# Editing an antibody against an integron gene cassette protein

The target, an integron gene cassette protein from Bacillales (possibly one domain of it): MKREDVLINWLQIKVVADARPTDQSALDTAAFFLQLLQEDHLIHELGYRKEGGRYVLFGLSESGPWESQYPVEIVESLLIAIESEPKYNQS

The starting antibody Fv, numbered sequentially along each chain: VH: EVQLVESGGGLVQPGRSLRLSCTASGFIFSSHIMDWVRQAPGKGLEWVAEIPFRFFPAHTEYAESVKGRFTISRDDSKSIVYLQMNSLRTEDTALYYCTRPNYRKVGDKYYKVMDVWGKGTTVTVSS VL: DIQMTQSPSSVSASVGDRVTITCRASQSVSSDLNWYQQKPGKAPKLLIYKASTLESGVPSRFSGSGSGTDFTLTISSLQPEDFASYFCQQSGSDPPTFGGGTKVEME

Folding the sequences together gives this model.
């Protein structure tokens, strides 16, 4: 999986896991993607913050600290889809 | 319980198209990656395609043998993953499985598995 | 792609026998190796992950060992429900690849 794909997938599922802390599947998935970024892409201290209409994704690579920004609509789309699913209360 | 049910297989001529469906139940579908794996008669399993959970844009992966001909997609509102198969060849003849990747923790690390499979749907490409 | 070579391709055995199946990777996959059981007309079922860890609900007569390139699945005392095909699968490198399978059949 390409670095940028793993990053956005991690951010989406990490936002889900943070909003739904009893969803063990989301927790495990977020942890696996973090492990993949650390081991295969050498990214460390990965985190995010929400500012206005954006998510700021940040971390430490071999080239030093970096940041990226994503629209809230993109990052929260997974959480919205989960919360809209007919089986929402089964998890 | 947790189930994956494939459908849409059949007999088609080379060069034609077919769309497979996989209906999921018993879990939160939208937060799971989904895969297709196939098994040709008398042969082992071959991974075919993978679609991430929610995507921007869709970051699907394909085996080299199907790249450019097959398209994986999903409809989270219906809990369905699709495999659109175009320009079918005789070597695409196989039992097609829908599978669910998942992760198991051992110690402080996670390991990828395919923890749920369907029974498959048969595609026969014959002239 | 990492090639997975599985042997034997088939085994004729009796209930109570010890059955050993081997799987070899063309390059190291560390311990990222899974085993699946598949009965005729049924979906594959996860047995073992990380080379040696049993999936929940799998009987203790199944065991796995190995790391790097050489892996073994052992059934210590074959039961009637164990007649099936068995596949290894590496998950250490994309794409995931599978061994050719081993059919365990009644003698």
């Amino acid at each position: 999986m390409k670095r940028e794909d793993v990053l956005i997938n991690w951010l989406q599922i990490k936002v889900v896991a943070d909003a739904r802390p009893t969803d063990q599947s989301a927790l495990d998935t977020a942890a696996f993607f973090l492990q993949l970024l650390q081991e295969d892409h050498l990214i460390h201290e990965l985190g995010y913050r929400k500012e206005g209409g954006r998510y700021v994704l940040f971390g430490l690579s071999e080239s030093g600290p970096w940041e990226s920004q994503y629209p809230v609509e993109i990052v929260e789309s997974l959480l919205i889809a989960i919360e809209s699913e007919p089986k929402y209360n089964q998890s | 319980e947790v189930q994956l049910v494939e459908s849409g297989g059949g007999l088609v001529q080379p060069g034609r198209s077919l769309r497979l469906s996989c209906t999921a139940s018993g879990f939160i579908f939208s937060s799971h990656i989904m895969d297709w794996v196939r098994q040709a008669p008398g042969k082992g399993l071959e991974w075919v395609a993978e679609i991430p959970f929610r995507f921007f844009p869709a970051h699907t992966e394909y085996a080299e043998s199907v790249k450019g001909r097959f398209t994986i997609s999903r409809d989270d509102s219906k809990s369905i993953v699709y495999l659109q198969m175009n320009s079918l060849r005789t070597e695409d003849t196989a039992l097609y499985y829908c599978t669910r990747p998942n992760y198991r923790k051992v110690g402080d690390k996670y390991y990828k598995v395919m923890d749920v499979w369907g029974k498959g749907t048969t595609v026969t490409v014959s002239s | 792609d990492i090639q997975m070579t599985q042997s034997p391709s088939s085994v004729s055995a009796s209930v109570g026998d010890r059955v050993t199946i081997t799987c070899r990777a063309s390059q190291s996959v560390s311990s990222d190796l899974n085993w699946y059981q598949q009965k005729p007309g049924k979906a594959p079922k996860l047995l073992i992950y990380k080379a040696s860890t049993l999936e929940s609900g799998v009987p203790s007569r199944f065991s796995g060992s190995g790391s790097g390139t050489d892996f073994t699945l052992t059934i210590s005392s074959l039961q009637p429900e164990d007649f099936a095909s068995y596949f290894c699968q590496q998950s250490g490198s994309d794409p995931p690849t599978f061994g050719g399978g081993t059919k365990v059949e009644m003698e």

The site was mostly helical. Heavy-chain F53 sat against target N9, I13, T29, F33 and L78, while heavy-chain Y103 and Y110 met target F32 and its neighbours. Heavy-chain I28 rested on target I82, and light-chain D94 hydrogen-bonded to the backbone of target M1. All structures and effects described here were computed, not measured.

1. Heavy-chain I28R/F29D was predicted to weaken the complex greatly relative to the starting design. I28 had leaned on target I82, F29 had no stable partner, and the mutant could not be placed reliably. Putting charges at two hydrophobic positions may have spoiled the packing or the loop's shape.

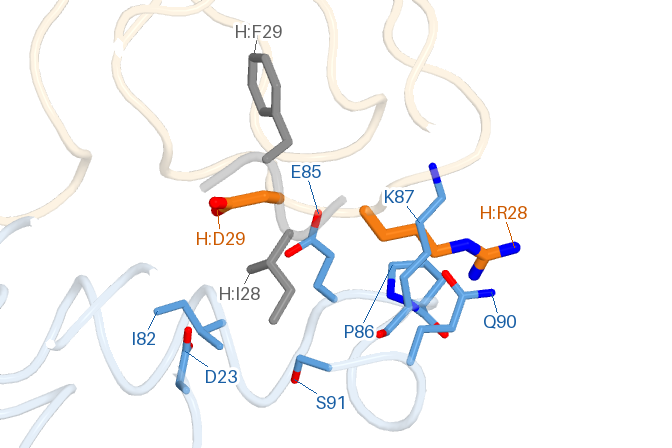
Heavy-chain I28R/F29D overlaid on the starting pose near target I82 and E85, with old side chains gray, new ones orange and target residues blue. Throughout, dashed lines are the polar contacts of just the one model drawn; the discussion ignores those that don't recur across predictions.

2. Heavy-chain N102D gave a looser modelled grip than the current lead, still the starting design. N102 had only grazed target S25, and the mutant's pose was uncertain. The similar shapes of the two side chains suggest that the added charge was unwelcome.

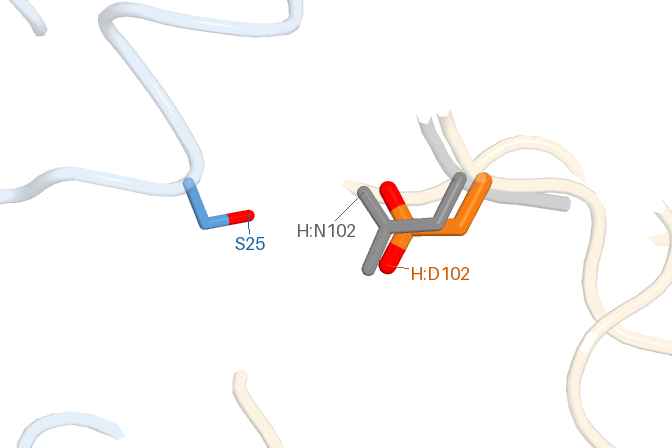
Heavy-chain N102D beside target S25.

3. Heavy-chain Y103H showed a loss of predicted affinity. The tyrosine had lain against target T29 and F32, whereas histidine gave no dependable pose. Its smaller, more polar ring probably suited that surface less well.

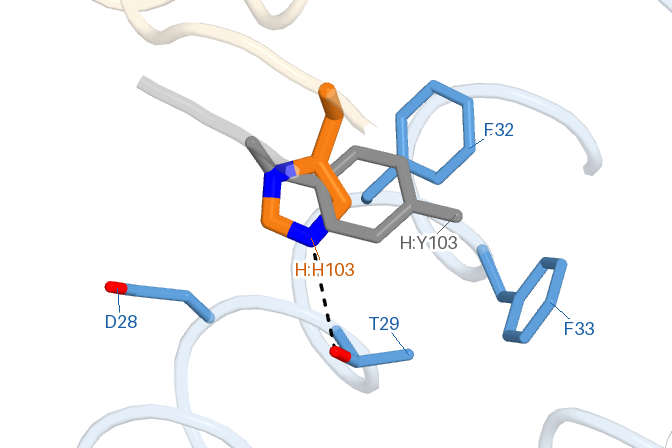
Heavy-chain Y103H with target D28, T29, F32 and F33.

4. The heavy-chain G26A mutant performed about like the current lead in the prediction and was not kept. Glycine had made no lasting contact, and alanine merely brushed target Y88, apparently too lightly to matter.

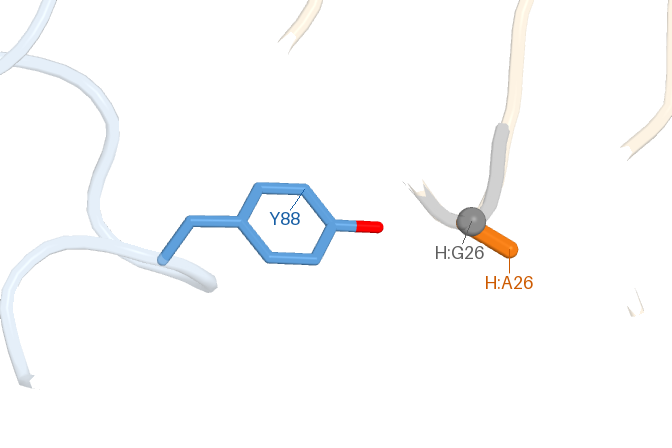
Heavy-chain G26A beside target Y88.

5. Heavy-chain S31W/F53I was expected to destabilize the complex severely. S31 had skimmed target I13, L78 and I82, next to the largely hydrophobic patch under F53. No reliable pose emerged, so crowding by tryptophan, loss of the phenyl ring or both could have been responsible.

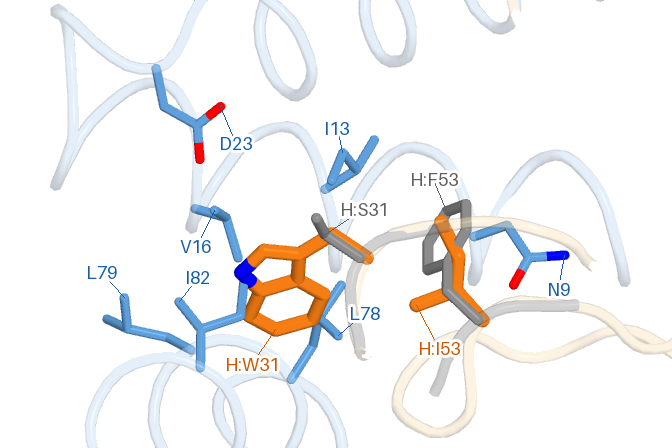
Heavy-chain S31W/F53I overlaid on the starting pose near target N9, I13, L78 and I82.

6. Heavy-chain F53M yielded a binder predicted to hold the target far less firmly. Phenylalanine had spanned the patch around target I13, F33 and L78, while the mutant found no convincing placement. Methionine is also hydrophobic, so this position seemed to need a broad, rigid ring.

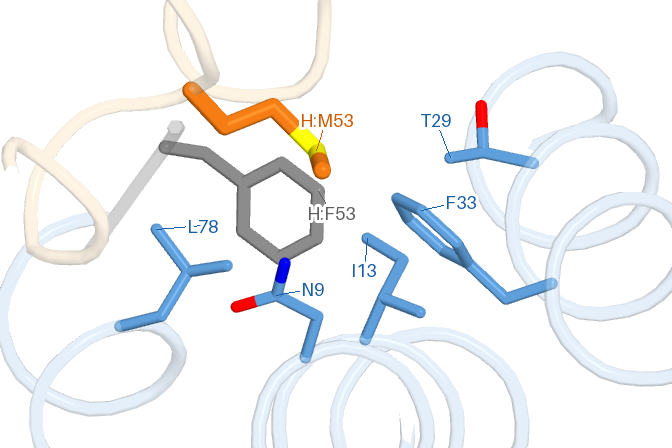
Heavy-chain F53M among target N9, I13, T29, F33 and L78.

7. Heavy-chain R54T left computed affinity essentially unchanged and was not carried forward. Arginine had made glancing contact with target Q12 and S77, and threonine still grazed Q12. The long, charged side chain apparently contributed little in this design.

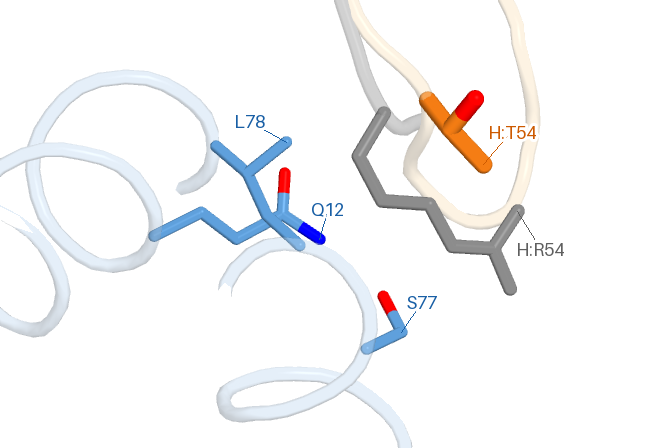
Heavy-chain R54T with target Q12, S77 and L78.

8. The heavy-chain S30I mutant outperformed the current lead in the prediction and replaced it. Serine had scarcely reached target L78, A81 and I82, whereas isoleucine settled against A81, I82 and Y88. The larger hydrocarbon side chain probably covered nonpolar surface that serine had left open.

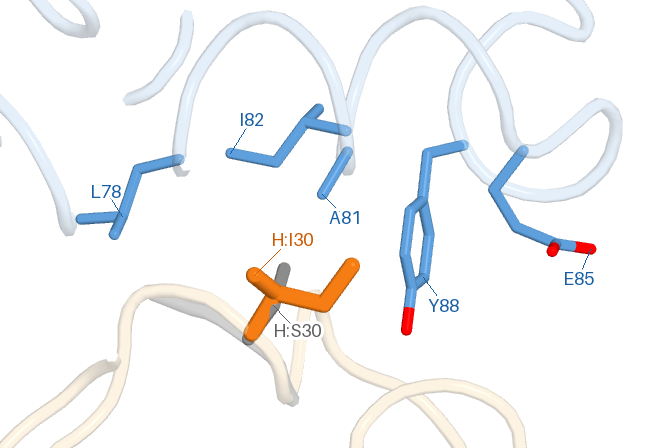
Heavy-chain S30I with target L78, A81, I82 and Y88.

9. Heavy-chain Y103V was predicted to make the complex much weaker than the new lead's. Tyrosine had covered target D28, T29 and F32, while valine met A31 and F32. Heavy-chain S31 and H32 gained contacts, but I28, R54 and K109 each lost one, suggesting that removing the ring shifted the wider interface.

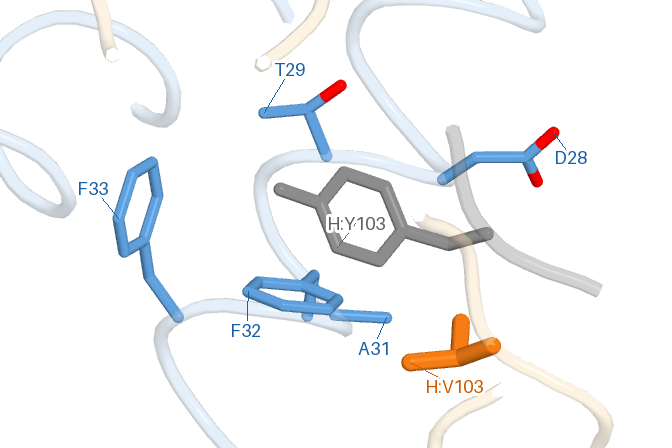
Heavy-chain Y103V with target D28, T29, A31 and F32.

10. Heavy-chain F29L loosened the modelled grip. In the current lead, the F29 backbone hydrogen-bonded to target Y88, which leucine only brushed. The phenyl ring may have helped indirectly by holding the loop in position.

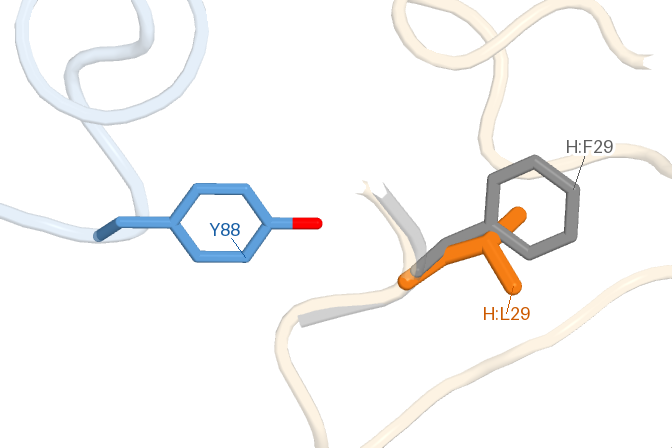
Heavy-chain F29L beside target Y88.

11. Heavy-chain Y110P brought a large loss of predicted affinity. Y110 had rested on target D28, A31 and F32 and made a backbone hydrogen bond to target Q35. The mutant's pose was unresolved, but proline lacks both the aromatic ring and a backbone NH, and it could also have distorted the loop.

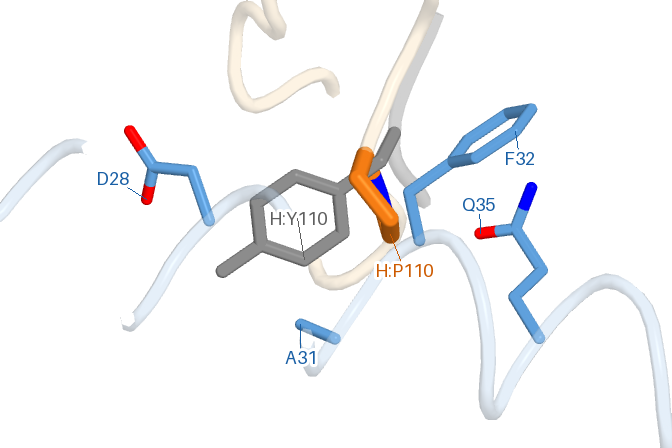
Heavy-chain Y110P overlaid on the current lead's pose near target D28, A31, F32 and Q35.

12. The heavy-chain S31G/R54S mutant fell far behind the current lead in the prediction. S31 had lightly touched target I13 and I82, and the R54 backbone had hydrogen-bonded to target Q12. With no trustworthy pose, the cause stayed unclear. Glycine may have loosened its loop, but position 54 could not be ruled out, since it had tolerated threonine in a different lead.

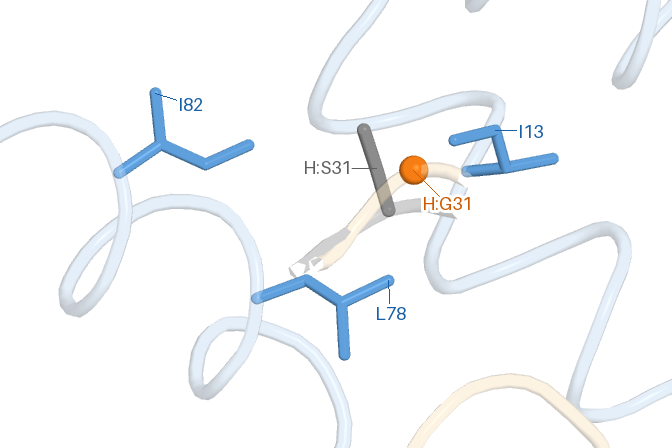
Heavy-chain S31G overlaid on the current lead's pose near target I13, L78 and I82.

13. Heavy-chain P52F/Y103F was expected to strengthen the complex greatly, and both edits joined S30I in the current lead. Proline had just reached target N9, whereas F52 nestled against M1, N9 and F33. F103 kept tyrosine's contacts with target D28, T29 and F32. Nearby, heavy-chain R54 gained target A81, and heavy-chain H59 traded a hydrogen bond to target D5 for contact with M1. Heavy-chain I33 and F53 gave up target F33 and N9, respectively. The new ring at 52 plausibly drove the gain, though neither edit was tested alone.

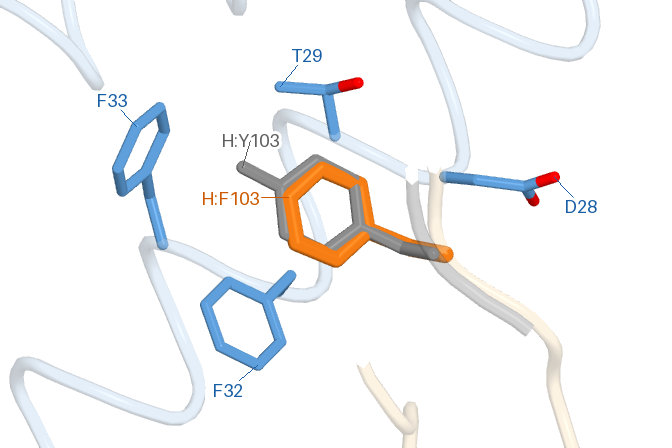
Heavy-chain Y103F with target D28, T29, F32 and F33.

14. Heavy-chain I30W/F52W produced a far weaker predicted hold than the current lead's. Position 30 exchanged target L78 for E85, while position 52 kept its partners and added target V6. Heavy-chain I33 and F53 regained their earlier contacts, but heavy-chain H32, R54 and H59 lost theirs with target S25, A81 and M1, respectively. One or both tryptophans may have been bulky enough to displace their neighbours.

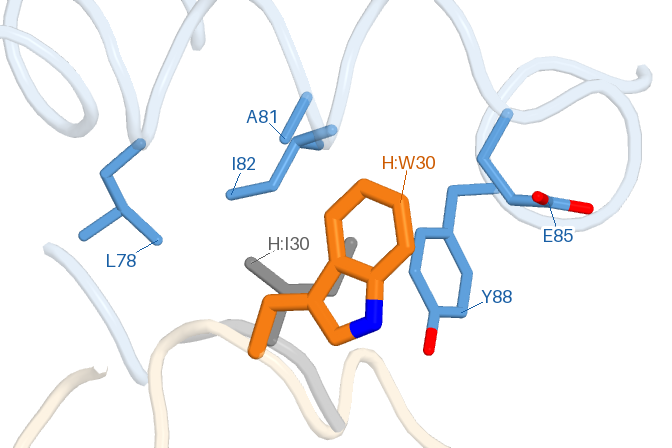
Heavy-chain I30W with target L78, A81, I82, E85 and Y88.

15. Heavy-chain S31V/Y110E lowered computed affinity. V31 pressed on target I13, which serine had only skimmed. E110 kept tyrosine's contacts but placed a negative charge near target D28, and heavy-chain H32, R54 and F55 each lost a contact. Repulsion was a plausible cause, although the edits were not separated.

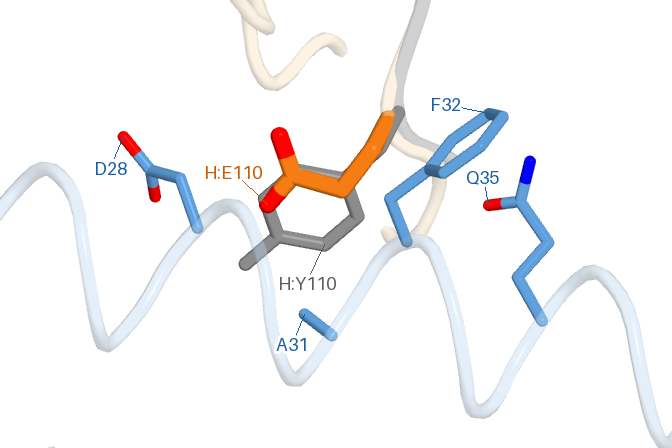
Heavy-chain Y110E with target D28, A31, F32 and Q35.

The best design overall was mutant 13, carrying heavy-chain S30I/P52F/Y103F. Its interface was modelled with confidence, and it was predicted to bind far better than the start.

Its sequence: VH: EVQLVESGGGLVQPGRSLRLSCTASGFIFISHIMDWVRQAPGKGLEWVAEIFFRFFPAHTEYAESVKGRFTISRDDSKSIVYLQMNSLRTEDTALYYCTRPNFRKVGDKYYKVMDVWGKGTTVTVSS VL: DIQMTQSPSSVSASVGDRVTITCRASQSVSSDLNWYQQKPGKAPKLLIYKASTLESGVPSRFSGSGSGTDFTLTISSLQPEDFASYFCQQSGSDPPTFGGGTKVEME

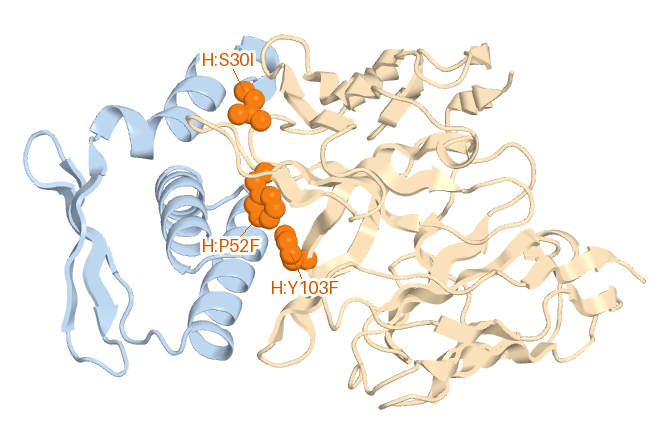
The whole final complex, with the target pale blue, the binder pale orange and the side chains changed by heavy-chain S30I/P52F/Y103F as orange spheres.

For this target, the predictions favored well-fitted hydrophobic side chains on all three heavy-chain loops. Isoleucines at 28 and 30 covered the surface around target I82 and Y88, with F29 probably supporting them. Phenylalanines at 52 and 53 shared target F33 and its surroundings, while heavy-chain F55 and F56 met target I74. A six-membered aromatic ring at 103 and tyrosine at 110 suited the patch around target F32. Polar contacts completed the interface, including hydrogen bonds from heavy-chain H32 and N102 to target S25 and a salt bridge from heavy-chain K109 to target E39.

The predictions disfavored giving up the six-membered rings at heavy-chain 29, 53 and 103, or placing aspartate at 102 or proline at 110. Less certainly, because these edits came in pairs, they also argued against charges at 28 and 29, tryptophans at 30 and 52, replacing S31, and an acidic side chain beside target D28.